Client: The target is a putative nucleic-acid-binding protein from Sphingomonas, possibly just one domain: MRSVDTNVVLRLIVADDKAQVREVQTLLQNEVLHVSLTVLIEVEWVLRSAYGWRRERTAEVLTVLTDLDGLDVEEAAMVRWAAGRLAEGADFADMIHLVAARHMSGFVTFDRSLARGAGEDAPLPVETLGVS

The starting design is a 75-residue minibinder: ELEELFERAYEYIEEAYEEYGDPEANLYGLRMYRIVRRIQKIAEGDEPDPEEYEEAIEELEELLEEFEKYKELKQ

Backbone model:
């Protein structure tokens, strides 16, 4: 199973180049492609920052990617959780940091908005520092 | 038939990306592509489940109609 970079994933979402779109689609017909958490962070950032997408559409696309035959999205169930948090106003990269650390005993941050964004269904305990 | 359905779906996927290119259109394109891939995967099985197959075809047909309505609203 091979992993792919951000631009390969983007060809499934934003078809800037017909030949590259066809190449990616052909790969998916012939093999399973791995998508890492760090690539998903960059995909979200590119869609939001470079293409001006709103959070709701970005969250929907990320969710569809987790259910696309031929893509093996790292931690797909938790990525769907993170996409749902994005749609609710959370920072997607912060949520993916929690997904990446989900097997640890806790997550420590100075950012109260990260803890609030994660909500009650966070994959691990979140502690906010700086309380005085 | 399936061949005509797939030709229509791929035409709409290309149209969504190239003619419209807005986030909602791109989402339609990806959603249509996902269902096409699902139908192809079901058909690749030795003994495809007829219910799963028919449901996926119906879902694709409904989505193509949704995109038709989307195109009409954008005009």
């Amino acid at each position: 199973m091979r992993s792919v970079d951000t631009n390969v994933v983007l060809r499934l979402i934003v078809a800037d180049d017909k030949a590259q779109v066809r190449e990616v689609q052909t790969l998916l017909q012939n093999e399973v492609l791995h998508v890492s958490l760090t690539v998903l962070i960059e995909v979200e950032w590119v869609l939001r920052s470079a293409y001006g997408w709103r959070r709701e559409r970005t969250a929907e696309v990320l969710t569809v990617l987790t259910d696309l035959d031929g893509l093996d999205v790292e931690e797909a169930a938790m990525v769907r959780w993170a996409a749902g948090r994005l749609a609710e106003g959370a920072d997607f990269a912060d949520m993916i940091h929690l997904v990446a650390a989900r097997h640890m005993s806790g997550f420590v941050t100075f950012d109260r908005s990260l803890a609030r964004g994660a909500g009650e269904d966070a994959p691990l305990p979140v502690e906010t520092l700086g309380v005085s | 038939e399936l061949e005509e359905l797939f030709e229509r779906a791929y035409e709409y996927i290309e149209e969504a990306y190239e003619e419209y290119g807005d986030p909602e259109a791109n989402l339609y394109g990806l959603r249509m592509y996902r269902i096409v891939r699902r139908i192809q995967k079901i058909a690749e099985g030795d003994e495809p489940d007829p219910e799963e197959y028919e449901e996926a075809i119906e879902e694709l047909e409904e989505l193509l109609e949704e995109f038709e309505k989307y195109k009409e609203l954008k005009q």

Where do they meet?

Consultant: The binder's second helix lies across a hydrophobic target patch including Leu12, Leu28, Trp53, Val61, Val64 and Leu68, bordered by charged Arg57, Asp67 and Asp69. Its first helix reaches target Ala15 and Lys18. All structures and outcomes here are computed, with no experimental check.

Client: Each candidate changes the best binder so far, the reference. What about Glu14Ser/Glu24Arg? These glutamates form salt bridges with target Lys18 and Arg57, respectively.

Consultant: It ranks far lower, with no reliable pose. Losing both bridges and facing Arg57 with another positive charge probably explains it.

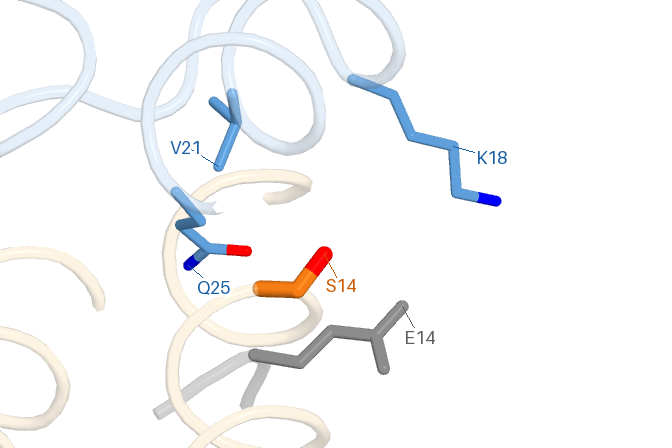
Glu14Ser near target Lys18, Val21 and Gln25, with the old side chain gray, the new one orange and target residues blue. Dashes in these pictures mark polar contacts in a single prediction; the description keeps to bonds found in a majority of the models.

Client: And Tyr20Ser, at a loop residue with no lasting target contact?

Consultant: Predicted binding is improved, so this becomes the reference. Serine makes no steady contact either, but binder Tyr17 now packs against target Leu12 and Val21. A smaller loop residue may let the helices settle differently.

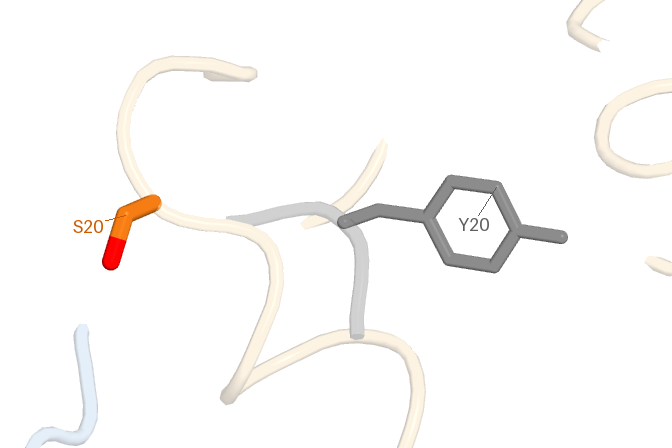
Tyr20Ser, with the old binder laid onto the new pose and no target residue close enough to draw.

Client: Tyr33 rests against target Leu12, Gln25, Leu28 and Leu68. What does Tyr33Phe do?

Consultant: It ranks about level and is not kept. Phenylalanine has the same partners, suggesting that the ring does the work and the hydroxyl is dispensable.

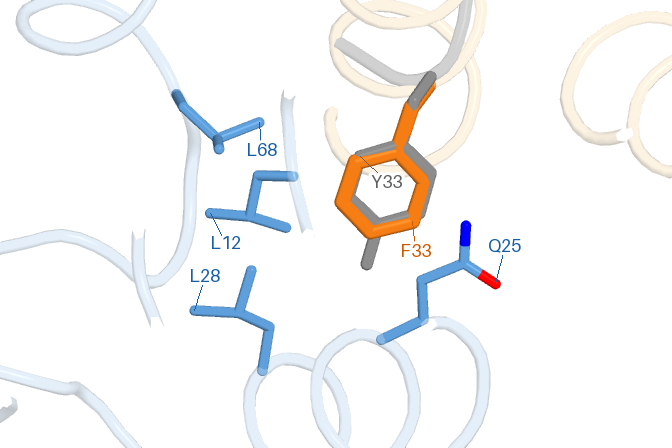
Tyr33Phe among target Leu12, Gln25, Leu28 and Leu68.

Client: Glu18Asp/Arg37Thr? Glu18 pairs with target Lys18, while Arg37 hydrogen-bonds to the target's Leu28 backbone and lies against Gln29 and Leu68.

Consultant: That is expected to hurt. Aspartate keeps the bridge, but threonine only grazes target Leu68 and Asp69, and binder Tyr17 and Tyr33 lose some packing. Threonine may be too short, though neither change is isolated.

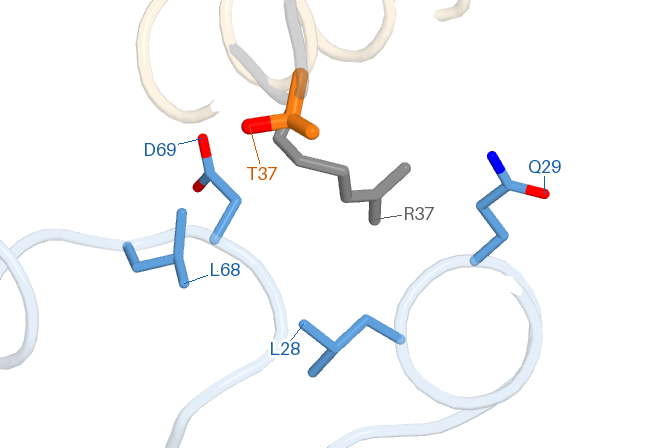
Arg37Thr beside target Leu28, Gln29, Leu68 and Asp69.

Client: In the reference, Glu14 bridges to target Arg22. What about Glu14Asp?

Consultant: Predicted binding is essentially unchanged, so the reference stays. Aspartate holds that bridge and touches target Lys18, so either acid seems to fit.

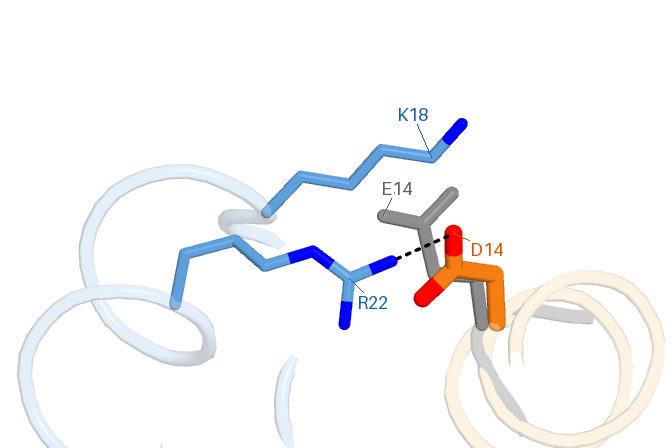
Glu14Asp with target Lys18 and Arg22.

Client: And Glu14Lys/Glu24Arg, replacing the partners of target Arg22 and Arg57?

Consultant: A large predicted loss, without a dependable pose. Both changes put positive charge near arginines, which probably repels. Glu24Arg is shared with the first candidate, but never appears alone.

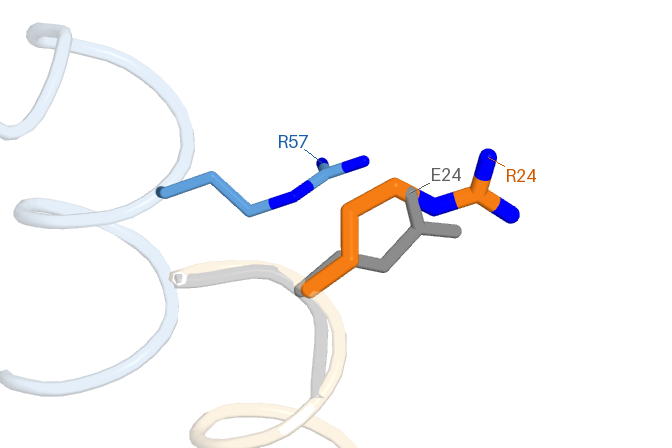
Glu24Arg near target Arg57, with the variant laid onto the earlier design's pose.

Client: Asn26Ile/Arg37Tyr? Asn26 touches target Val14 and Trp53, and Arg37 reaches Leu28, Gln29 and Leu68.

Consultant: It scores far below the reference, and its placement is uncertain. Branched isoleucine or a rigid ring might fit poorly, but no contacts are available to say which.

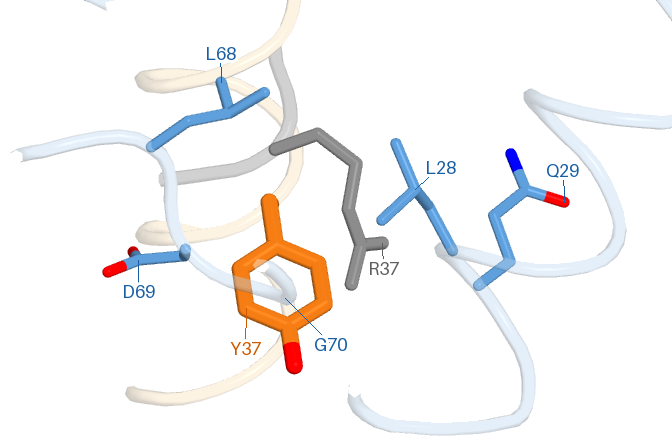
Arg37Tyr near target Leu28, Gln29, Leu68 and Asp69.

Client: Arg34 lies along target Val64 and Leu68 and pairs with Asp67. How does Arg34Tyr fare?

Consultant: This change alone is expected to hurt badly, leaving no convincing pose. Arginine offers a flexible hydrocarbon stem and a positive tip, and the site probably needs that combination.

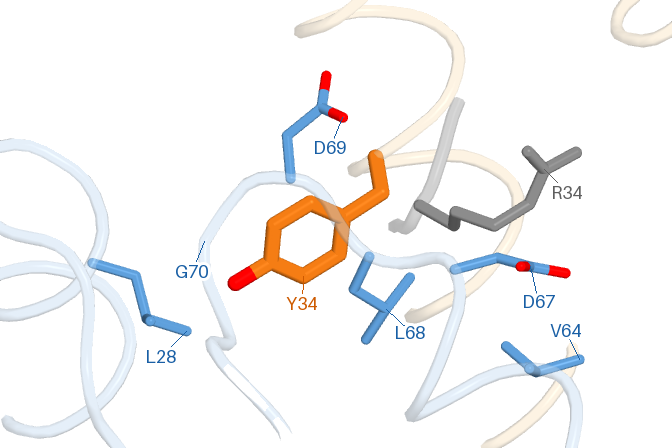
Arg34Tyr near target Val64, Asp67 and Leu68.

Client: Glu18Tyr/Leu27Pro? Glu18 bridges to target Lys18, and Leu27 sits against Glu60 and Val61.

Consultant: It ranks lower. Tyrosine touches target Ala15 and Lys18 without a bridge, and proline meets Trp53, Arg57 and Val61. Binder Pro23, Leu30 and Tyr33 each lose some packing. The missing charge or proline's strain on the helix could be responsible.

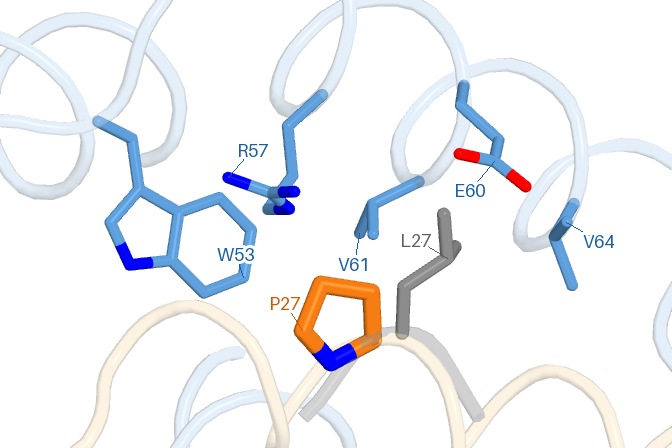
Leu27Pro near target Trp53, Arg57, Glu60 and Val61.

Client: What about Pro23Ser/Leu30Ala/Arg38Lys? Pro23 touches target Trp53 and Arg57; Leu30 nestles among Leu12, Val61, Val64 and Leu65; Arg38 pairs with Asp67 and Asp69.

Consultant: Predicted binding is sharply reduced, and no pose is trustworthy. Alanine would leave a gap in the hydrophobic center, a plausible cause, though the other changes may contribute.

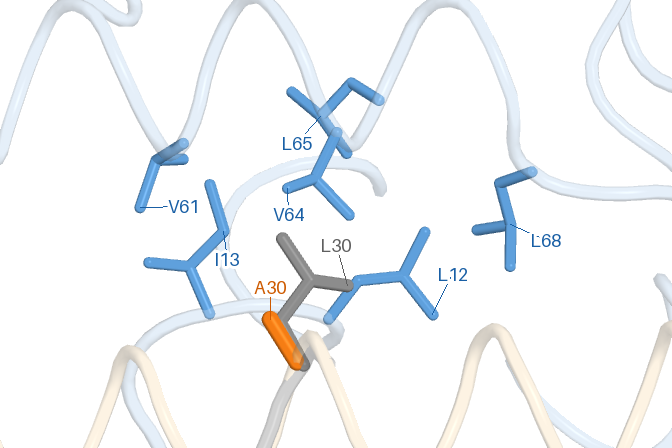
Leu30Ala near target Leu12, Val61, Val64 and Leu65, with the variant laid onto the earlier design's pose.

Client: Tyr10Glu/Glu18Asp? Tyr10 just brushes target Gln25 and Gln29, and Glu18 pairs with Lys18.

Consultant: There is no clear predicted difference, and neither is kept. Both new residues lack steady contacts, so the Lys18 bridge looks expendable here. That also points toward Arg37Thr in the earlier Glu18Asp pairing.

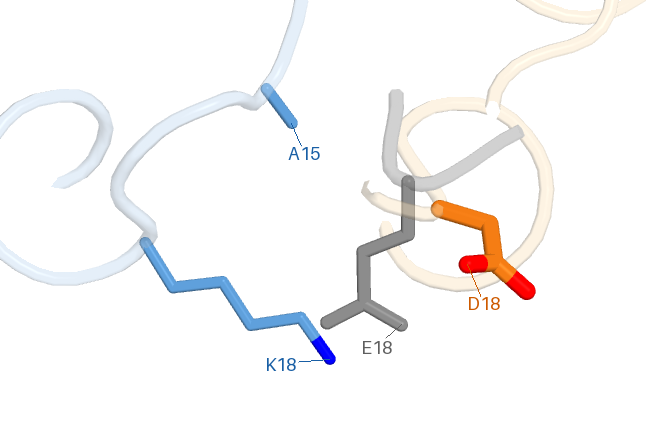
Glu18Asp near target Ala15 and Lys18.

Client: Suppose we take Glu14Asp/Leu27Val/Tyr33Phe. The old residues contact target Arg22, the Glu60 and Val61 pair, and the patch around Leu28, respectively.

Consultant: A predicted gain, and all three enter the reference. Asp14 and Phe33 keep their partners, while Val27 adds target Trp53 and Arg57. The other two changes are neutral individually, so compact valine may be seating the helix better, although it could need their company.

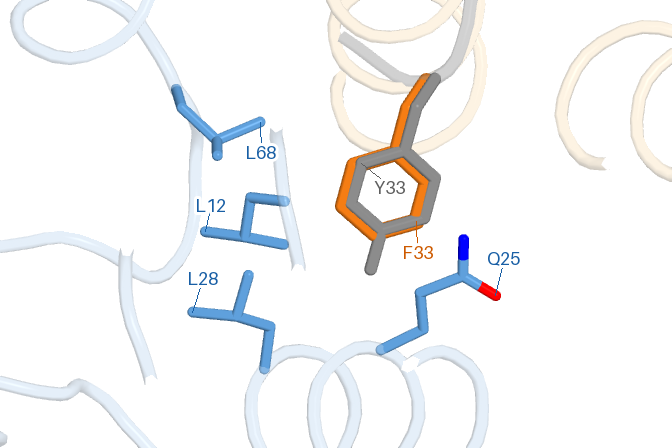
Tyr33Phe against target Leu12, Gln25, Leu28 and Leu68.

Client: Ile13Thr/Arg31Thr? Ile13 only skims target Gln25, and Arg31 skims Glu60 and Val64.

Consultant: This scores below the reference. The threonines still graze target Gln25 and Val64, so contacts explain little. Threonine's weak preference for helices might matter.

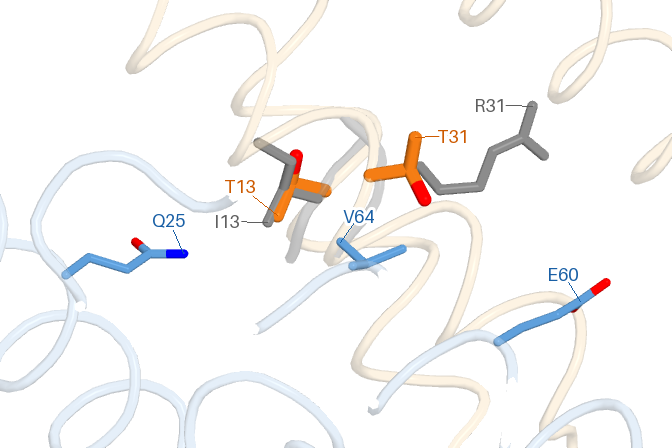
Arg31Thr and Ile13Thr with target Gln25, Glu60 and Val64.

Client: Glu18Ala/Leu30Trp? Glu18 holds target Lys18, and Leu30 fits against Leu12, Val64 and Leu65.

Consultant: It ranks much lower, with no credible pose. Since the Lys18 bridge seems expendable, tryptophan overfilling the hydrophobic center is the likelier cause, though it is not isolated.

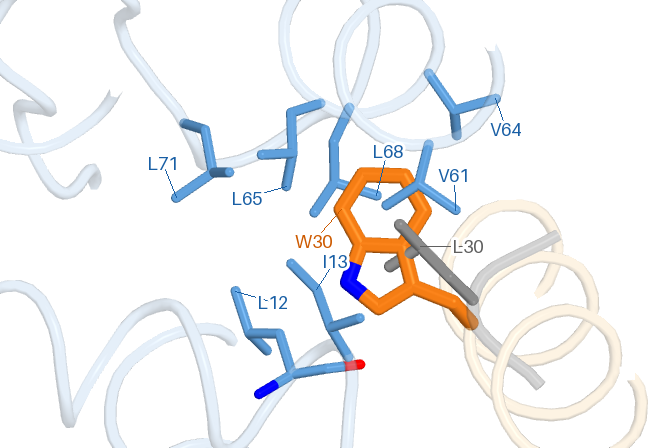
Leu30Trp among target Leu12, Val61, Val64 and Leu65.

Client: And Glu18Trp alone, at that same partner of target Lys18?

Consultant: Predicted binding is reduced. Tryptophan spreads over target Ala15, Asp16, Asp17 and Lys18, and binder Asp14 switches its bridge from target Arg22 to Lys18. A bulky ring probably suits this polar edge poorly, despite touching more of it.

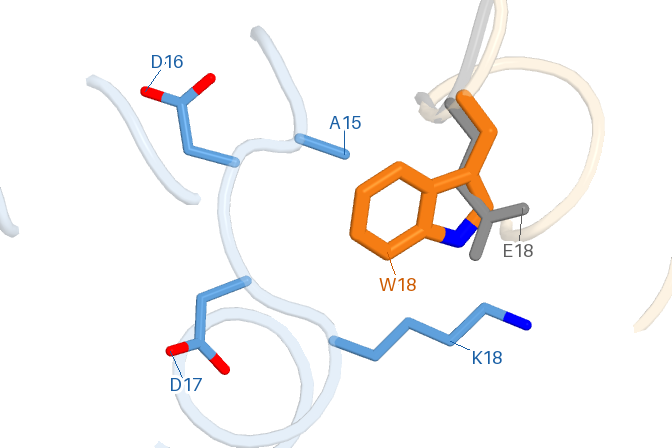
Glu18Trp beside target Ala15, Asp16, Asp17 and Lys18.

Client: Glu24 both lies against target Arg57 and pairs with its charge. What does Glu24Pro do?

Consultant: It is expected to hurt. Proline still touches Arg57 but cannot form the bridge. Together with the arginine candidates, this suggests that negative charge matters here.

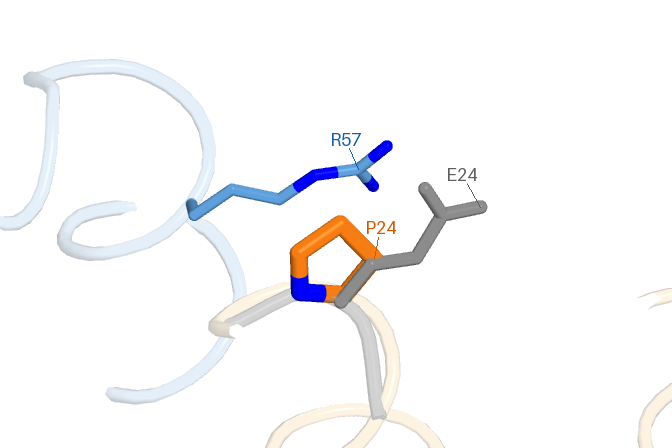
Glu24Pro next to target Arg57.

Client: Arg34Lys/Arg37Leu? Arg34 contacts target Val64, Asp67 and Leu68; Arg37 bonds to the Leu28 backbone and touches Gln29 and Leu68.

Consultant: The pair scores above the reference and replaces it. Lys34 preserves the bridge to target Asp67, and Leu37 packs against Leu28, Gln29 and Leu68. Binder Lys41 now hydrogen-bonds to the target backbone at Leu28 and Gln29, while Val27, Phe33 and Lys41 each shed a contact. Leucine plausibly fits where threonine is too short and tyrosine too bulky, but the credit belongs to the pair.

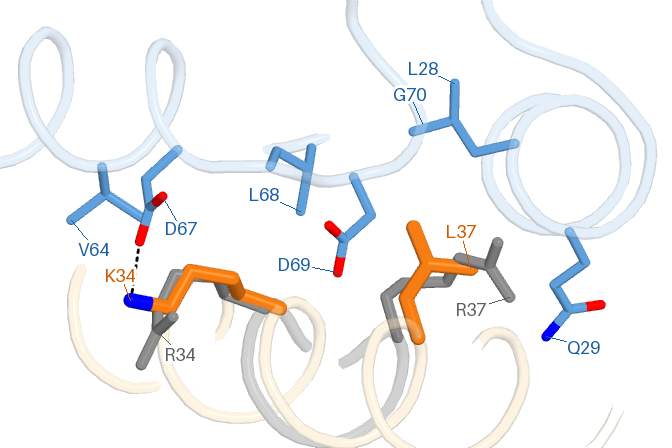
Arg37Leu and Arg34Lys with target Leu28, Gln29, Asp67 and Leu68.

Client: Ile13Ala/Asp14Glu/Tyr17Phe? Ile13 and Asp14 lightly touch target Gln25 and Lys18, respectively. Tyr17 packs against Leu12 and Val21 and hydrogen-bonds to the backbone of Leu12 and Ala15.

Consultant: A large predicted loss. Ala13 has no steady contact, and Glu14 bridges to target Arg22. Phe17 touches target Leu12 and Ile13 but loses both hydrogen bonds, and binder Lys41 loses its backbone bonds too. The missing tyrosine hydroxyl is a likely cause, though Ile13Ala may contribute.

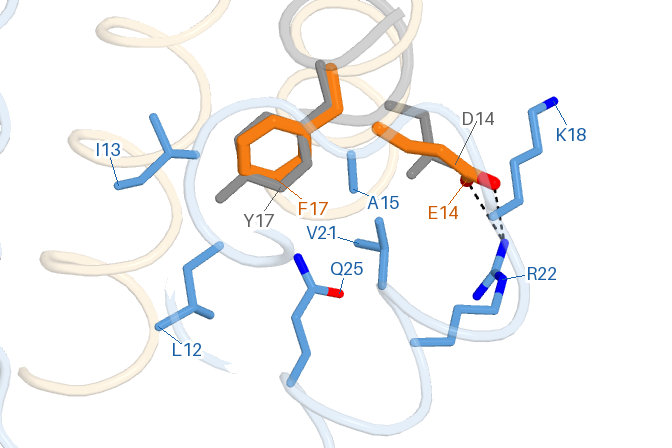
Tyr17Phe and Asp14Glu near target Leu12, Ala15, Val21 and Arg22.

Client: Which design comes out best overall?

Consultant: The one carrying Glu14Asp/Tyr20Ser/Leu27Val/Tyr33Phe/Arg34Lys/Arg37Leu. It ranks far above the start, with a confidently predicted interface. Its sequence is: ELEELFERAYEYIDEAYEESGDPEANVYGLRMFKIVLRIQKIAEGDEPDPEEYEEAIEELEELLEEFEKYKELKQ

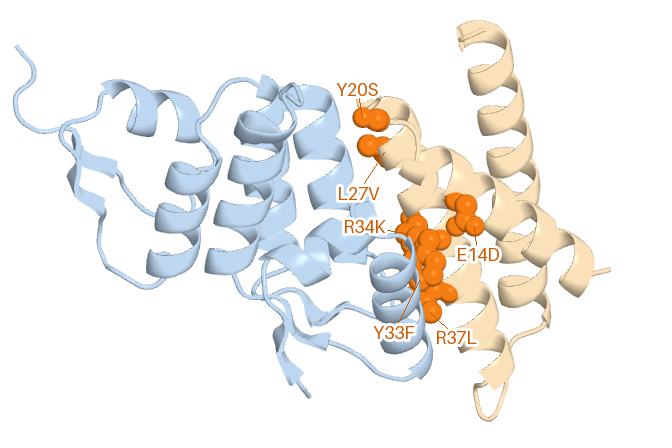
The final complex, with the target pale blue, the binder pale orange and side chains differing from the start as orange spheres.

Client: So what does this target want from a binder?

Consultant: The predictions favor a closely fitted hydrophobic face on the second helix: valine at 27 against target Trp53 and Val61, leucine at 30 against Leu12 and Val64, an aromatic ring at 33, and leucine at 37 against Leu28 and Leu68.

Around it, they favor an acid at binder position 24 for target Arg57 and a flexible positive side chain at 34 for Asp67. The best design also uses Arg38 for the target's aspartates and Lys41 for backbone hydrogen bonds. Elsewhere on the binder, tyrosine at 17, either acid at 14 and serine at loop position 20 fare well.

They disfavor tyrosine at 34, tryptophan at 18 and proline at 24. With less certainty, because the changes come in combination, they argue against positive charge facing target Arg57, a much smaller or larger residue at 30, and removing the hydroxyl of binder Tyr17.